Antibody substitutions against a Streptomyces maltotransferase domain-containing protein

The target was a maltotransferase domain-containing protein from an unclassified Streptomyces.

Target sequence, possibly a single domain: GTDRWGAEVTPDAEGLWTYTVEAWGDPVTTWRHHAQIKIPAGMDTELVLEEGARLYERAATEVPSEQRQVLLIAAEHLRDDTRPATARLAAALTPQVDAVLSRYPLRELVTASEPLPLLV

Starting antibody Fv, numbered sequentially along each chain: VH: QVQLQQSGAELMNPGASVKISCKSTGYTATIFFLEWVKQRPGHGLEWMGEILLESVSTNHNEKFKGKAIFTADASSNTAYMELSSLTSEDSAVYYCARDELTDGRRLEYWGQGTLVTVSA VL: DVLMTQTPLSLPVSLGDQASISCRSSQTLSRGNSNYYVEWYLQKPGQSPKLLIYKVSNRFSGVPDRVSGSGSGTDFTLKISRVEAEDLGVYYCFQYGQYPFTFGGGTKLEIK

In silico complex, binder last:
């Protein structure tokens, strides 16, 4: 498909502005996609679940303290070896987890454009 | 403080259905499994299954598949269990239970129980 | 399913006695590690069960030192070193290491 991206920015003053465009990897989203395939298939389940727990712990470091527990609790559920792998995965895919990750995504491999001028 | 509050006692006819509620209060996070336990007089305790509130993912003791349906309303932190095709063997006290943390405890907090009596 | 066999069914005691309750699983509850997922509860008449011990030997908050748990493999034990009136009721063991989670049949601790 197309790799076009857009954003709208409204400067609040006249003059010469500069801006950059940044891109980054979203390793949690990548992991979630792979886990939703591998876990139901019974493939590498313990490795996938431990990888997810570690990713959620990393992601939690980017989250304000009052919301951090959401990701840390999800990581604990991913490691809960008393439950089937599908139940462990489900605890990492709740709407509460989704909301925190949407607001505070873990970023990896950040790249940026050269500064670009904008005259207002 | 964590509390689980269950709906009141039910007197039911054979063949009917009943829905029991369990409301969780005193929690700061909602990513938890809520467990259902049956106690018949003279027969001890039986684990019926569990529900993950936000995702409504369920796991059943196979013995109770087809008898019990678990649902939840995450916005009110309330779980429900519906029992169908009631017989005298369904006369019991039904408990909900959960833990506050995932540090190796399972049935840490218990509701007060809901007595279901199925008339002969 | 893992069968949890609890003995004795009834345990009459005098206050101050030591009490010992056995729970045996039909298979090991560990999957290649040394963790054993066994809880113990006390249920008094008209009340919900209350957690006493988790993961075999860890006392839950507020549980007195006279109550202890031990065991490994398939054999698990709850001990009360000096029985008091508040210890009376029905004790249940519970395994939560393998679906479906299962309870022992119960042991009624009662006065002679």
């Amino acid at each position: 498909g197309t790799d076009r991206w857009g954003a709208e920015v409204t400067p609040d003053a006249e003059g010469l502005w500069t801006y950059t465009v940044e891109a980054w990897g979203d390793p949690v989203t990548t992991w979630r996609h792979h886990a939703q395939i591998k876990i139901p298939a019974g493939m590498d389940t313990e490795l996938v679940l431990e990888e997810g727990a570690r990713l959620y712990e990393r992601a939690a470091t980017e989250v304000p303290s009052e919301q951090r527990q959401v990701l840390l609790i999800a990581a604990e559920h991913l490691r809960d070896d008393t439950r089937p792998a599908t139940a462990r995965l489900a605890a990492a895919l709740t709407p509460q987890v989704d909301a925190v990750l949407s607001r505070y995504p873990l970023r990896e491999l950040v790249t940026a454009s050269e500064p670009l001028p904008l005259l207002v | 403080q964590v509390q689980l509050q269950q709906s009141g006692a039910e007197l039911m006819n054979p063949g009917a259905s009943v829905k029991i509620s369990c409301k969780s209060t005193g929690y700061t996070a909602t990513i938890f499994f809520l467990e259902w336990v049956k106690q018949r007089p003279g027969h001890g305790l039986e684990w019926m299954g569990e529900i993950l509130l936000e995702s409504v993912s369920t796991n059943h003791n196979e013995k109770f598949k087809g008898k019990a349906i678990f649902t939840a309303d995450a916005s009110s932190n309330t779980a429900y269990m519906e029992l169908s095709s009631l017989t005298s063997e369904d006369s019991a006290v039904y408990y909900c239970a959960r833990d506050e943390l995932t540090d190796g405890r399972r049935l840490e907090y218990w509701g007060q129980g809901t007595l279901v009596t199925v008339s002969a | 399913d893992v069968l949890m066999t609890q003995t004795p069914l009834s345990l009459p005691v005098s206050l101050g006695d030591q009490a010992s309750i056995s729970c045996r699983s039909s298979q090991t509850l560990s999957r290649g590690n040394s963790n054993y997922y066994v809880e113990w509860y006390l249920q008094k008449p008209g009340q919900s069960p209350k957690l006493l011990i988790y993961k075999v030997s860890n006392r839950f908050s507020g549980v007195p030192d006279r109550v202890s748990g031990s065991g490994s493999g398939t054999d698990f034990t709850l001990k009360i070193s000096r029985v008091e009136a508040e210890d009376l009721g029905v004790y249940y063991c519970f395994q939560y290491g393998q679906y479906p989670f299962t309870f022992g049949g119960g042991t009624k601790l009662e006065i002679k």

All structures and changes in binding were predictions, with none measured.

The first design, carrying heavy T102L and R106K, was predicted to bind less tightly than the starting antibody, which served as the reference. Heavy Thr102 had grazed target Glu76, whereas leucine packed against target Ile73. Lysine kept the arginine's salt bridge to target Asp80 and hydrogen bond to Thr82. These local contacts did not explain the decline, although elsewhere heavy Glu54 lost its hydrogen bond to target Thr94 and light Tyr99 its packing against target Arg83.

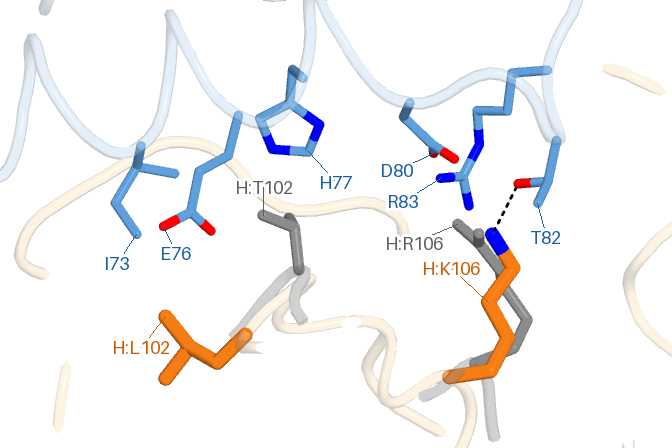
Heavy R106K and T102L near target Ile73, Asp80 and Thr82, with old side chains gray, new ones orange and target residues blue. The close-ups each come from a single predicted structure, whose polar contacts are dashed; some don't hold up in repeat predictions, and the text doesn't count them.

Introducing heavy T28L and S57T raised predicted binding. In CDR-H1, Thr28 had made no lasting contact, but leucine lay against Gln69 and Ile73 on a target helix, and heavy Phe32 joined it on Ile73. In CDR-H2, position 57 only brushed target Ala90 with either side chain. Covering the hydrophobic Ile73 therefore seemed the likelier benefit, though neither substitution was tried alone. Both entered the reference.

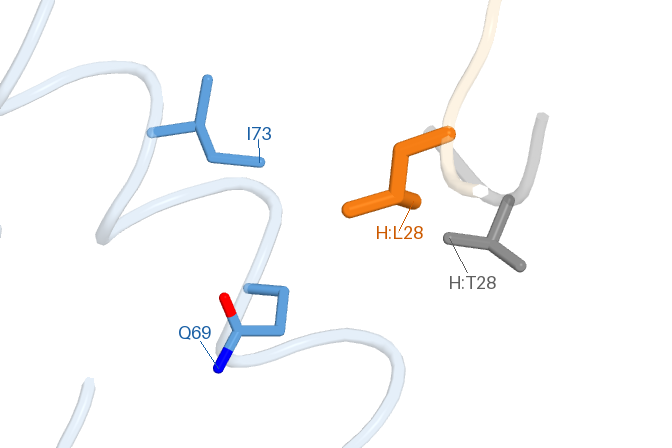
Heavy T28L beside target Gln69 and Ile73.

Relative to that reference, heavy T57V and L101F made the modelled interaction weaker. Valine settled against target Ala90, and phenylalanine in CDR-H3 covered target Glu76, His77 and Asp80, as leucine had. Light Tyr99 lost a hydrogen bond to target Arg83, but nothing at the substituted positions clearly accounted for the result. The pair was dropped.

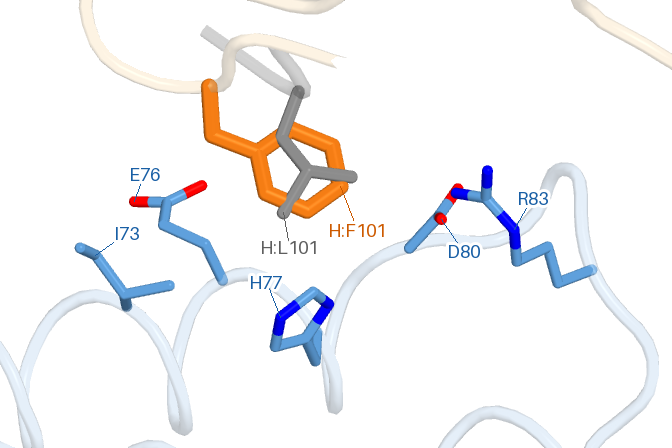
Heavy L101F near target Glu76, His77 and Asp80.

The design with heavy L52P and light Y99P was predicted to bind far less tightly than the reference. Heavy Leu52 had rested on target Ala91, while proline found no stable partner. Light Tyr99 had hydrogen-bonded to target Arg83 and packed against it and Pro84; its replacement met Thr82 instead. The antibody shifted, and CDR-H1 lost contacts along the target helix. Proline restricts the backbone, so either substitution may have distorted its loop. Neither was kept.

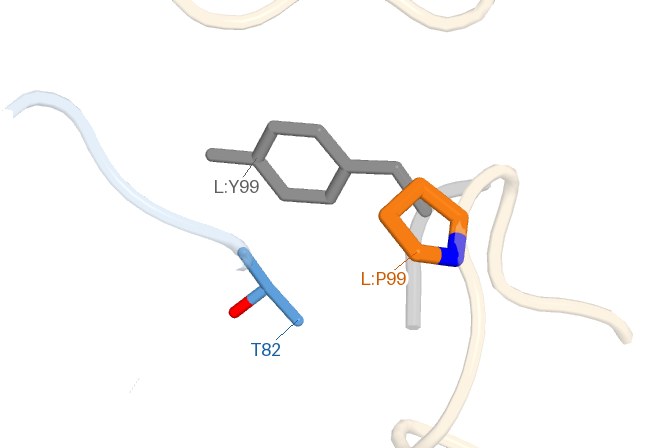
Light Y99P beside target Thr82, with the old binder laid onto the new pose.

Introducing heavy D99E and light Y99Q increased computed binding. Heavy Glu99 preserved the aspartate's salt bridge to target Arg83 and, being one methylene longer, also reached target His77 with a hydrogen bond, despite approaching the like-charged Asp80. Light Gln99 only skimmed the target loop that tyrosine had held. Elsewhere, heavy Glu50 packed against target Arg83 and heavy Thr57 against target Ala87 and Ala90, while heavy Ile31 lost its backbone hydrogen bond to target His77. A better-seated heavy chain may have outweighed the losses. This design became the reference.

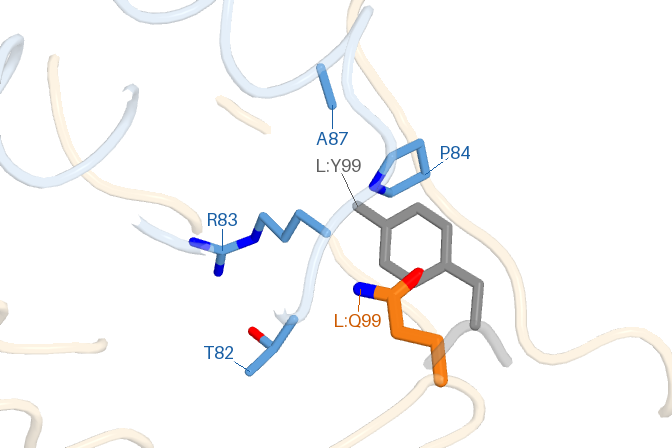
Light Y99Q near target Thr82, Arg83 and Pro84.

Against the updated reference, heavy R106E and light R31H weakened the predicted interaction. Heavy Glu106 formed a salt bridge to target Arg83, replacing the arginine's like-charge approach, but surrendered the bonds to target Asp80 and Thr82. Light His31 packed against and hydrogen-bonded to target Asp81, which arginine had scarcely reached. Losing the positive partner for target Asp80 plausibly cost more than these gains returned, and the reference stood.

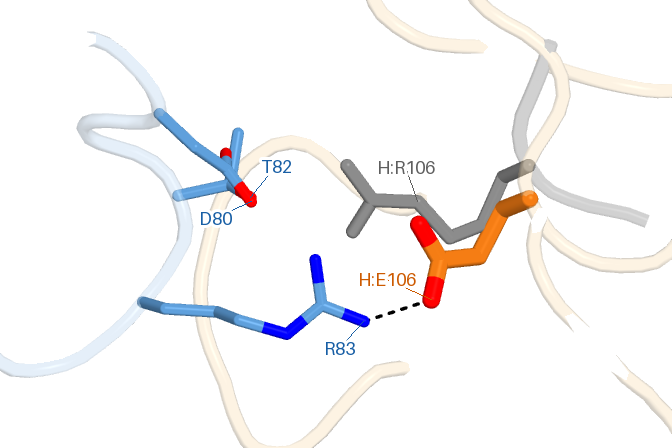
Heavy R106E among target Asp80, Thr82 and Arg83.

The heavy R106H and light Y37N design was expected to bind about as tightly as the reference. Histidine made none of the arginine's contacts, and light Asn37 barely reached target Thr82, where tyrosine had packed. However, heavy Arg105 took over the salt bridge to target Asp80 and the hydrogen bond to Thr82. This suggested that the interactions mattered more than which CDR-H3 residue supplied them. The substitutions were not carried forward.

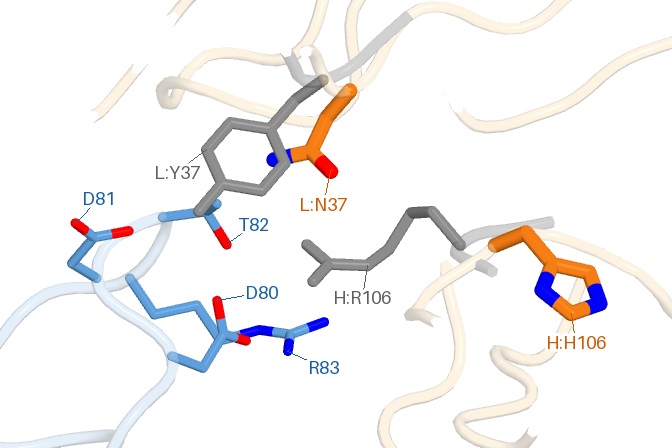
Heavy R106H and light Y37N by target Asp80, Asp81, Thr82 and Arg83.

Introducing heavy L28R and N59W sharply lowered predicted binding. Leucine had lain against target Gln69 and Val70, whereas arginine made no persistent contact. Tryptophan kept the asparagine's packing against target Pro84 and added Ala87, which heavy Thr57 lost. Uncovering the helix was a plausible cause, although the bulky indole may also have disturbed CDR-H2. Both were discarded.

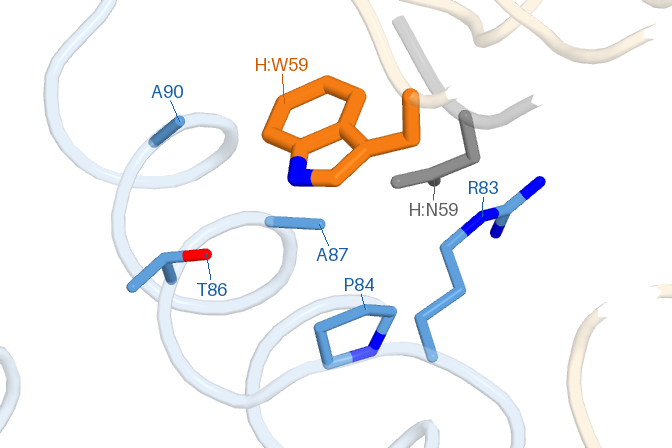
Heavy N59W near target Pro84, Ala87 and Ala90.

Relative to the reference, heavy I31L and light G97F made the modelled interaction stronger. Heavy Ile31 had packed against target Ile73 and Gln96. Leucine, which branches farther from the backbone, added target Val70 and Thr94 and restored the backbone hydrogen bond to His77. Heavy Leu28 regained target Ile73 and heavy Glu54 gained a hydrogen bond to target Gln96, although heavy Glu99 lost its bond to target His77. Light position 97 only grazed target Thr82 before and after, so the contacts pointed toward the leucine without isolating its effect. Both substitutions joined the reference.

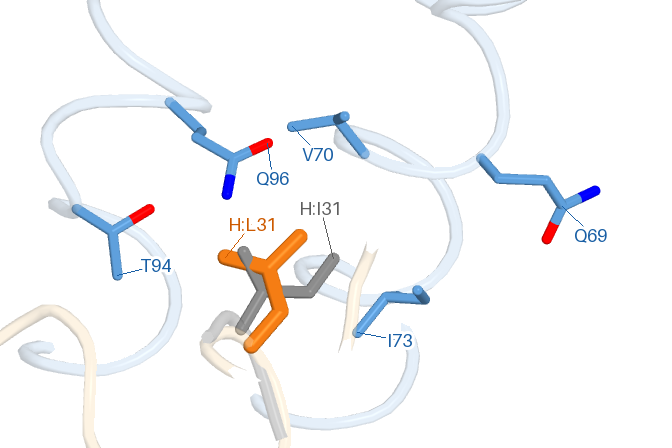
Heavy I31L among target Val70, Ile73, Thr94 and Gln96.

The design carrying heavy F33L and T57S was predicted to bind far less tightly and was set aside. Heavy Phe33 had packed against target His77 and Arg83, and heavy Thr57 against target Ala87 and Ala90. The new complex could not be modelled reliably, leaving no contacts to compare. Because the starting antibody had tolerated serine at heavy position 57, suspicion fell on losing the aromatic ring, whose flat face suits histidine and arginine neighbours.

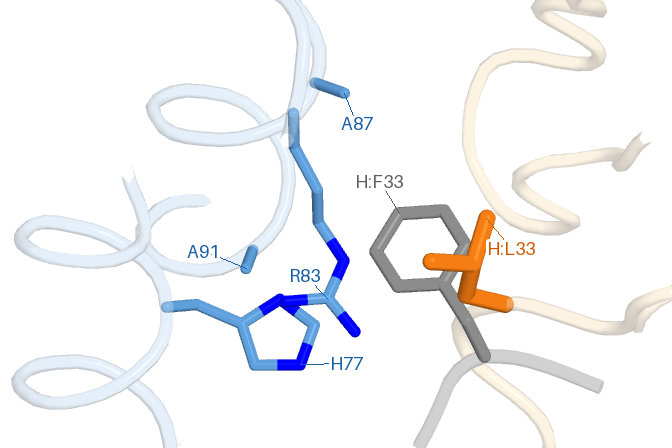
Heavy F33L with target His77, Arg83, Ala87 and Ala91.

Introducing heavy L52N and E54Y reduced computed binding. The polar asparagine only brushed target His77 and Ala91, giving up leucine's packing on the latter. Tyrosine still lay against target Thr94 and Pro95 but lacked glutamate's hydrogen bonds to the backbone and side chain of Gln96. Heavy Leu31 also lost its backbone bond to target His77. Either substitution could have loosened this side of the interface, and neither was retained.

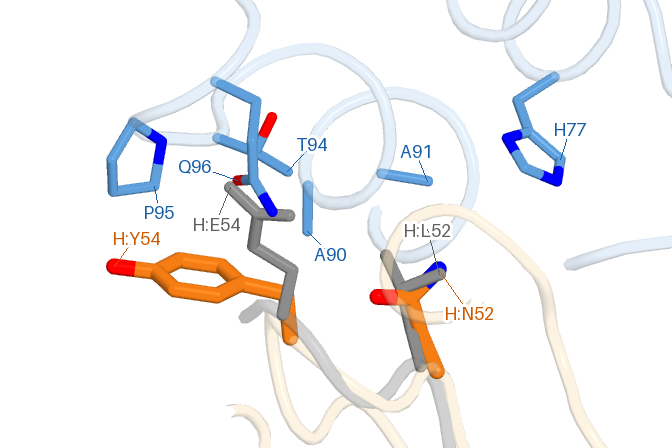
Heavy E54Y and L52N near target Ala91, Thr94, Pro95 and Gln96.

Compared with the reference, heavy Y27G and L28K made the predicted interaction weaker. Tyrosine had only skimmed target Glu66, and glycine had no lasting contact. Lysine barely reached target Gln69, where leucine had covered Gln69, Val70 and Ile73, and heavy Phe32 also came away from target Ile73. As with arginine earlier, a charged residue seemed ill suited to this patch, though glycine's flexibility may have contributed. The reference was unchanged.

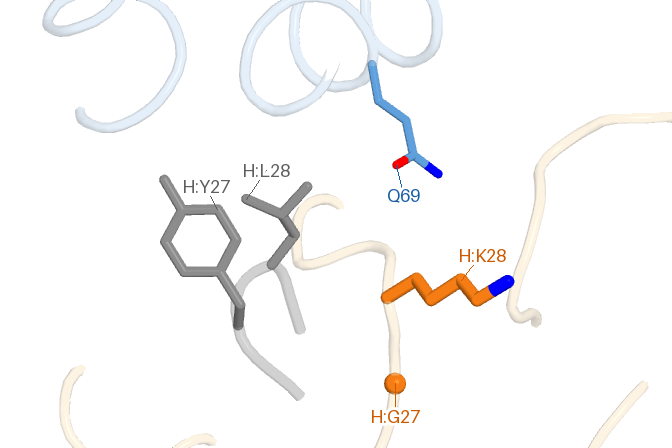
Heavy L28K and Y27G near target Gln69, with the old binder laid onto the new pose.

The heavy F33S and R106D design was expected to bind far less tightly than the reference. It yielded no trustworthy bound structure, so only the old contacts offered clues. Serine removed the ring that had met target His77 and Arg83, while aspartate put a negative charge where arginine had paired with target Asp80. Both echoed earlier setbacks at these positions, but their shares could not be separated. The pair was rejected.

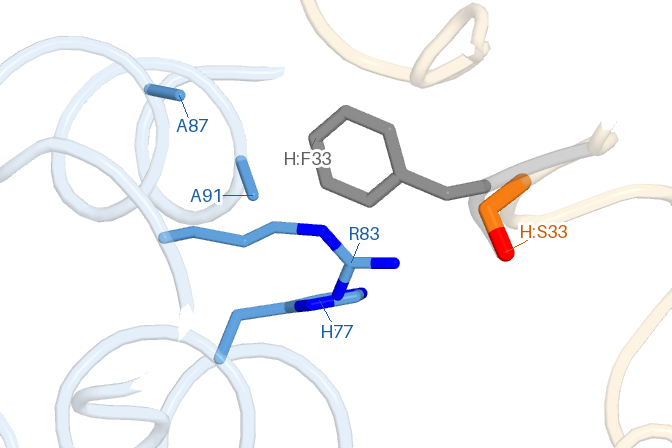
Heavy F33S near target His77 and Arg83, with the variant laid onto the earlier design's pose.

Introducing heavy F32Y and light R31Y left predicted binding roughly intact. Heavy Tyr32 packed against target Ile73 as phenylalanine had. Light Tyr31 kept the packing and the hydrogen bond to the backbone of target Asp81 that arginine had by then acquired, but not its salt bridge. That bridge may have been dispensable, or its loss offset by heavy Glu99 bonding again to target His77. Neither substitution was adopted.

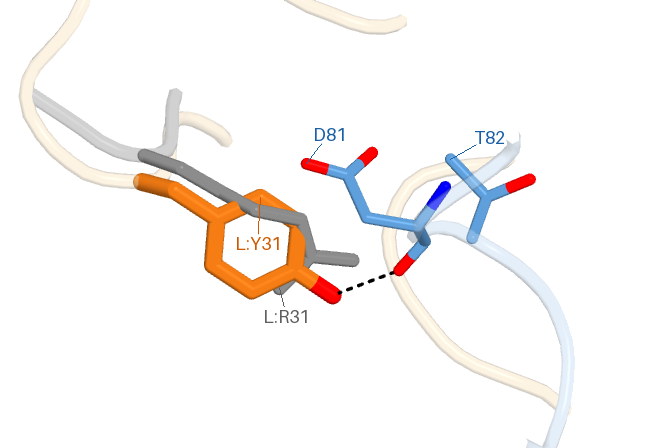
Light R31Y beside target Asp81 and Thr82.

The best design overall combined heavy T28L, I31L, S57T and D99E with light G97F and Y99Q. It was predicted to bind far better than the starting antibody, through a confidently modelled interface.

Final sequence: VH: QVQLQQSGAELMNPGASVKISCKSTGYLATLFFLEWVKQRPGHGLEWMGEILLESVTTNHNEKFKGKAIFTADASSNTAYMELSSLTSEDSAVYYCAREELTDGRRLEYWGQGTLVTVSA VL: DVLMTQTPLSLPVSLGDQASISCRSSQTLSRGNSNYYVEWYLQKPGQSPKLLIYKVSNRFSGVPDRVSGSGSGTDFTLKISRVEAEDLGVYYCFQYFQQPFTFGGGTKLEIK

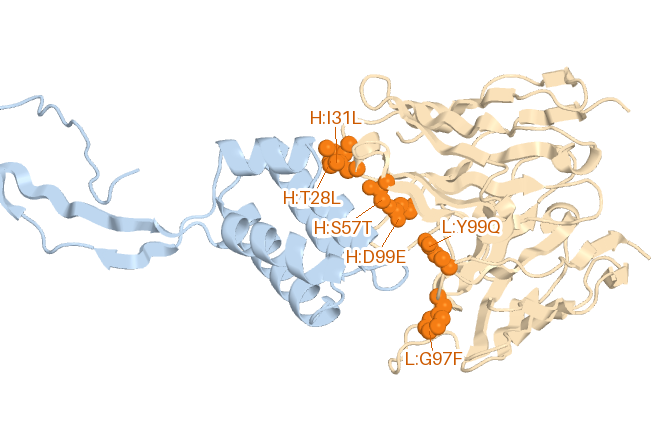
The whole final complex, with the target pale blue, the binder pale orange and side chains that differ from the start as orange spheres.

Taken together, and allowing that substitutions always came in pairs, the predictions favored hydrophobic cover for target Val70 and Ile73, with leucines at heavy positions 28 and 31 and an aromatic residue at 32. They favored heavy Phe33 against target His77 and Arg83, with heavy Glu35, Glu50 and Glu99 balancing that arginine's charge. Target Asp80 and Thr82 suited a CDR-H3 arginine, reaching from position 106 or 105, while target Asp81 accepted arginine or tyrosine at light position 31. Heavy Leu52 and Thr57 covered target Ala87, Ala90 and Ala91, and heavy Glu54 supplied hydrogen bonds to target Gln96.

The predictions disfavored designs with a positive charge at heavy position 28, a smaller nonaromatic residue at heavy 33, an acid at heavy 106, or prolines at heavy 52 and light 99, as well as the joint loss of heavy Leu52 and Glu54. Extra hydrophobic bulk at heavy 59, 101 or 102 brought no predicted gain in the combinations tried.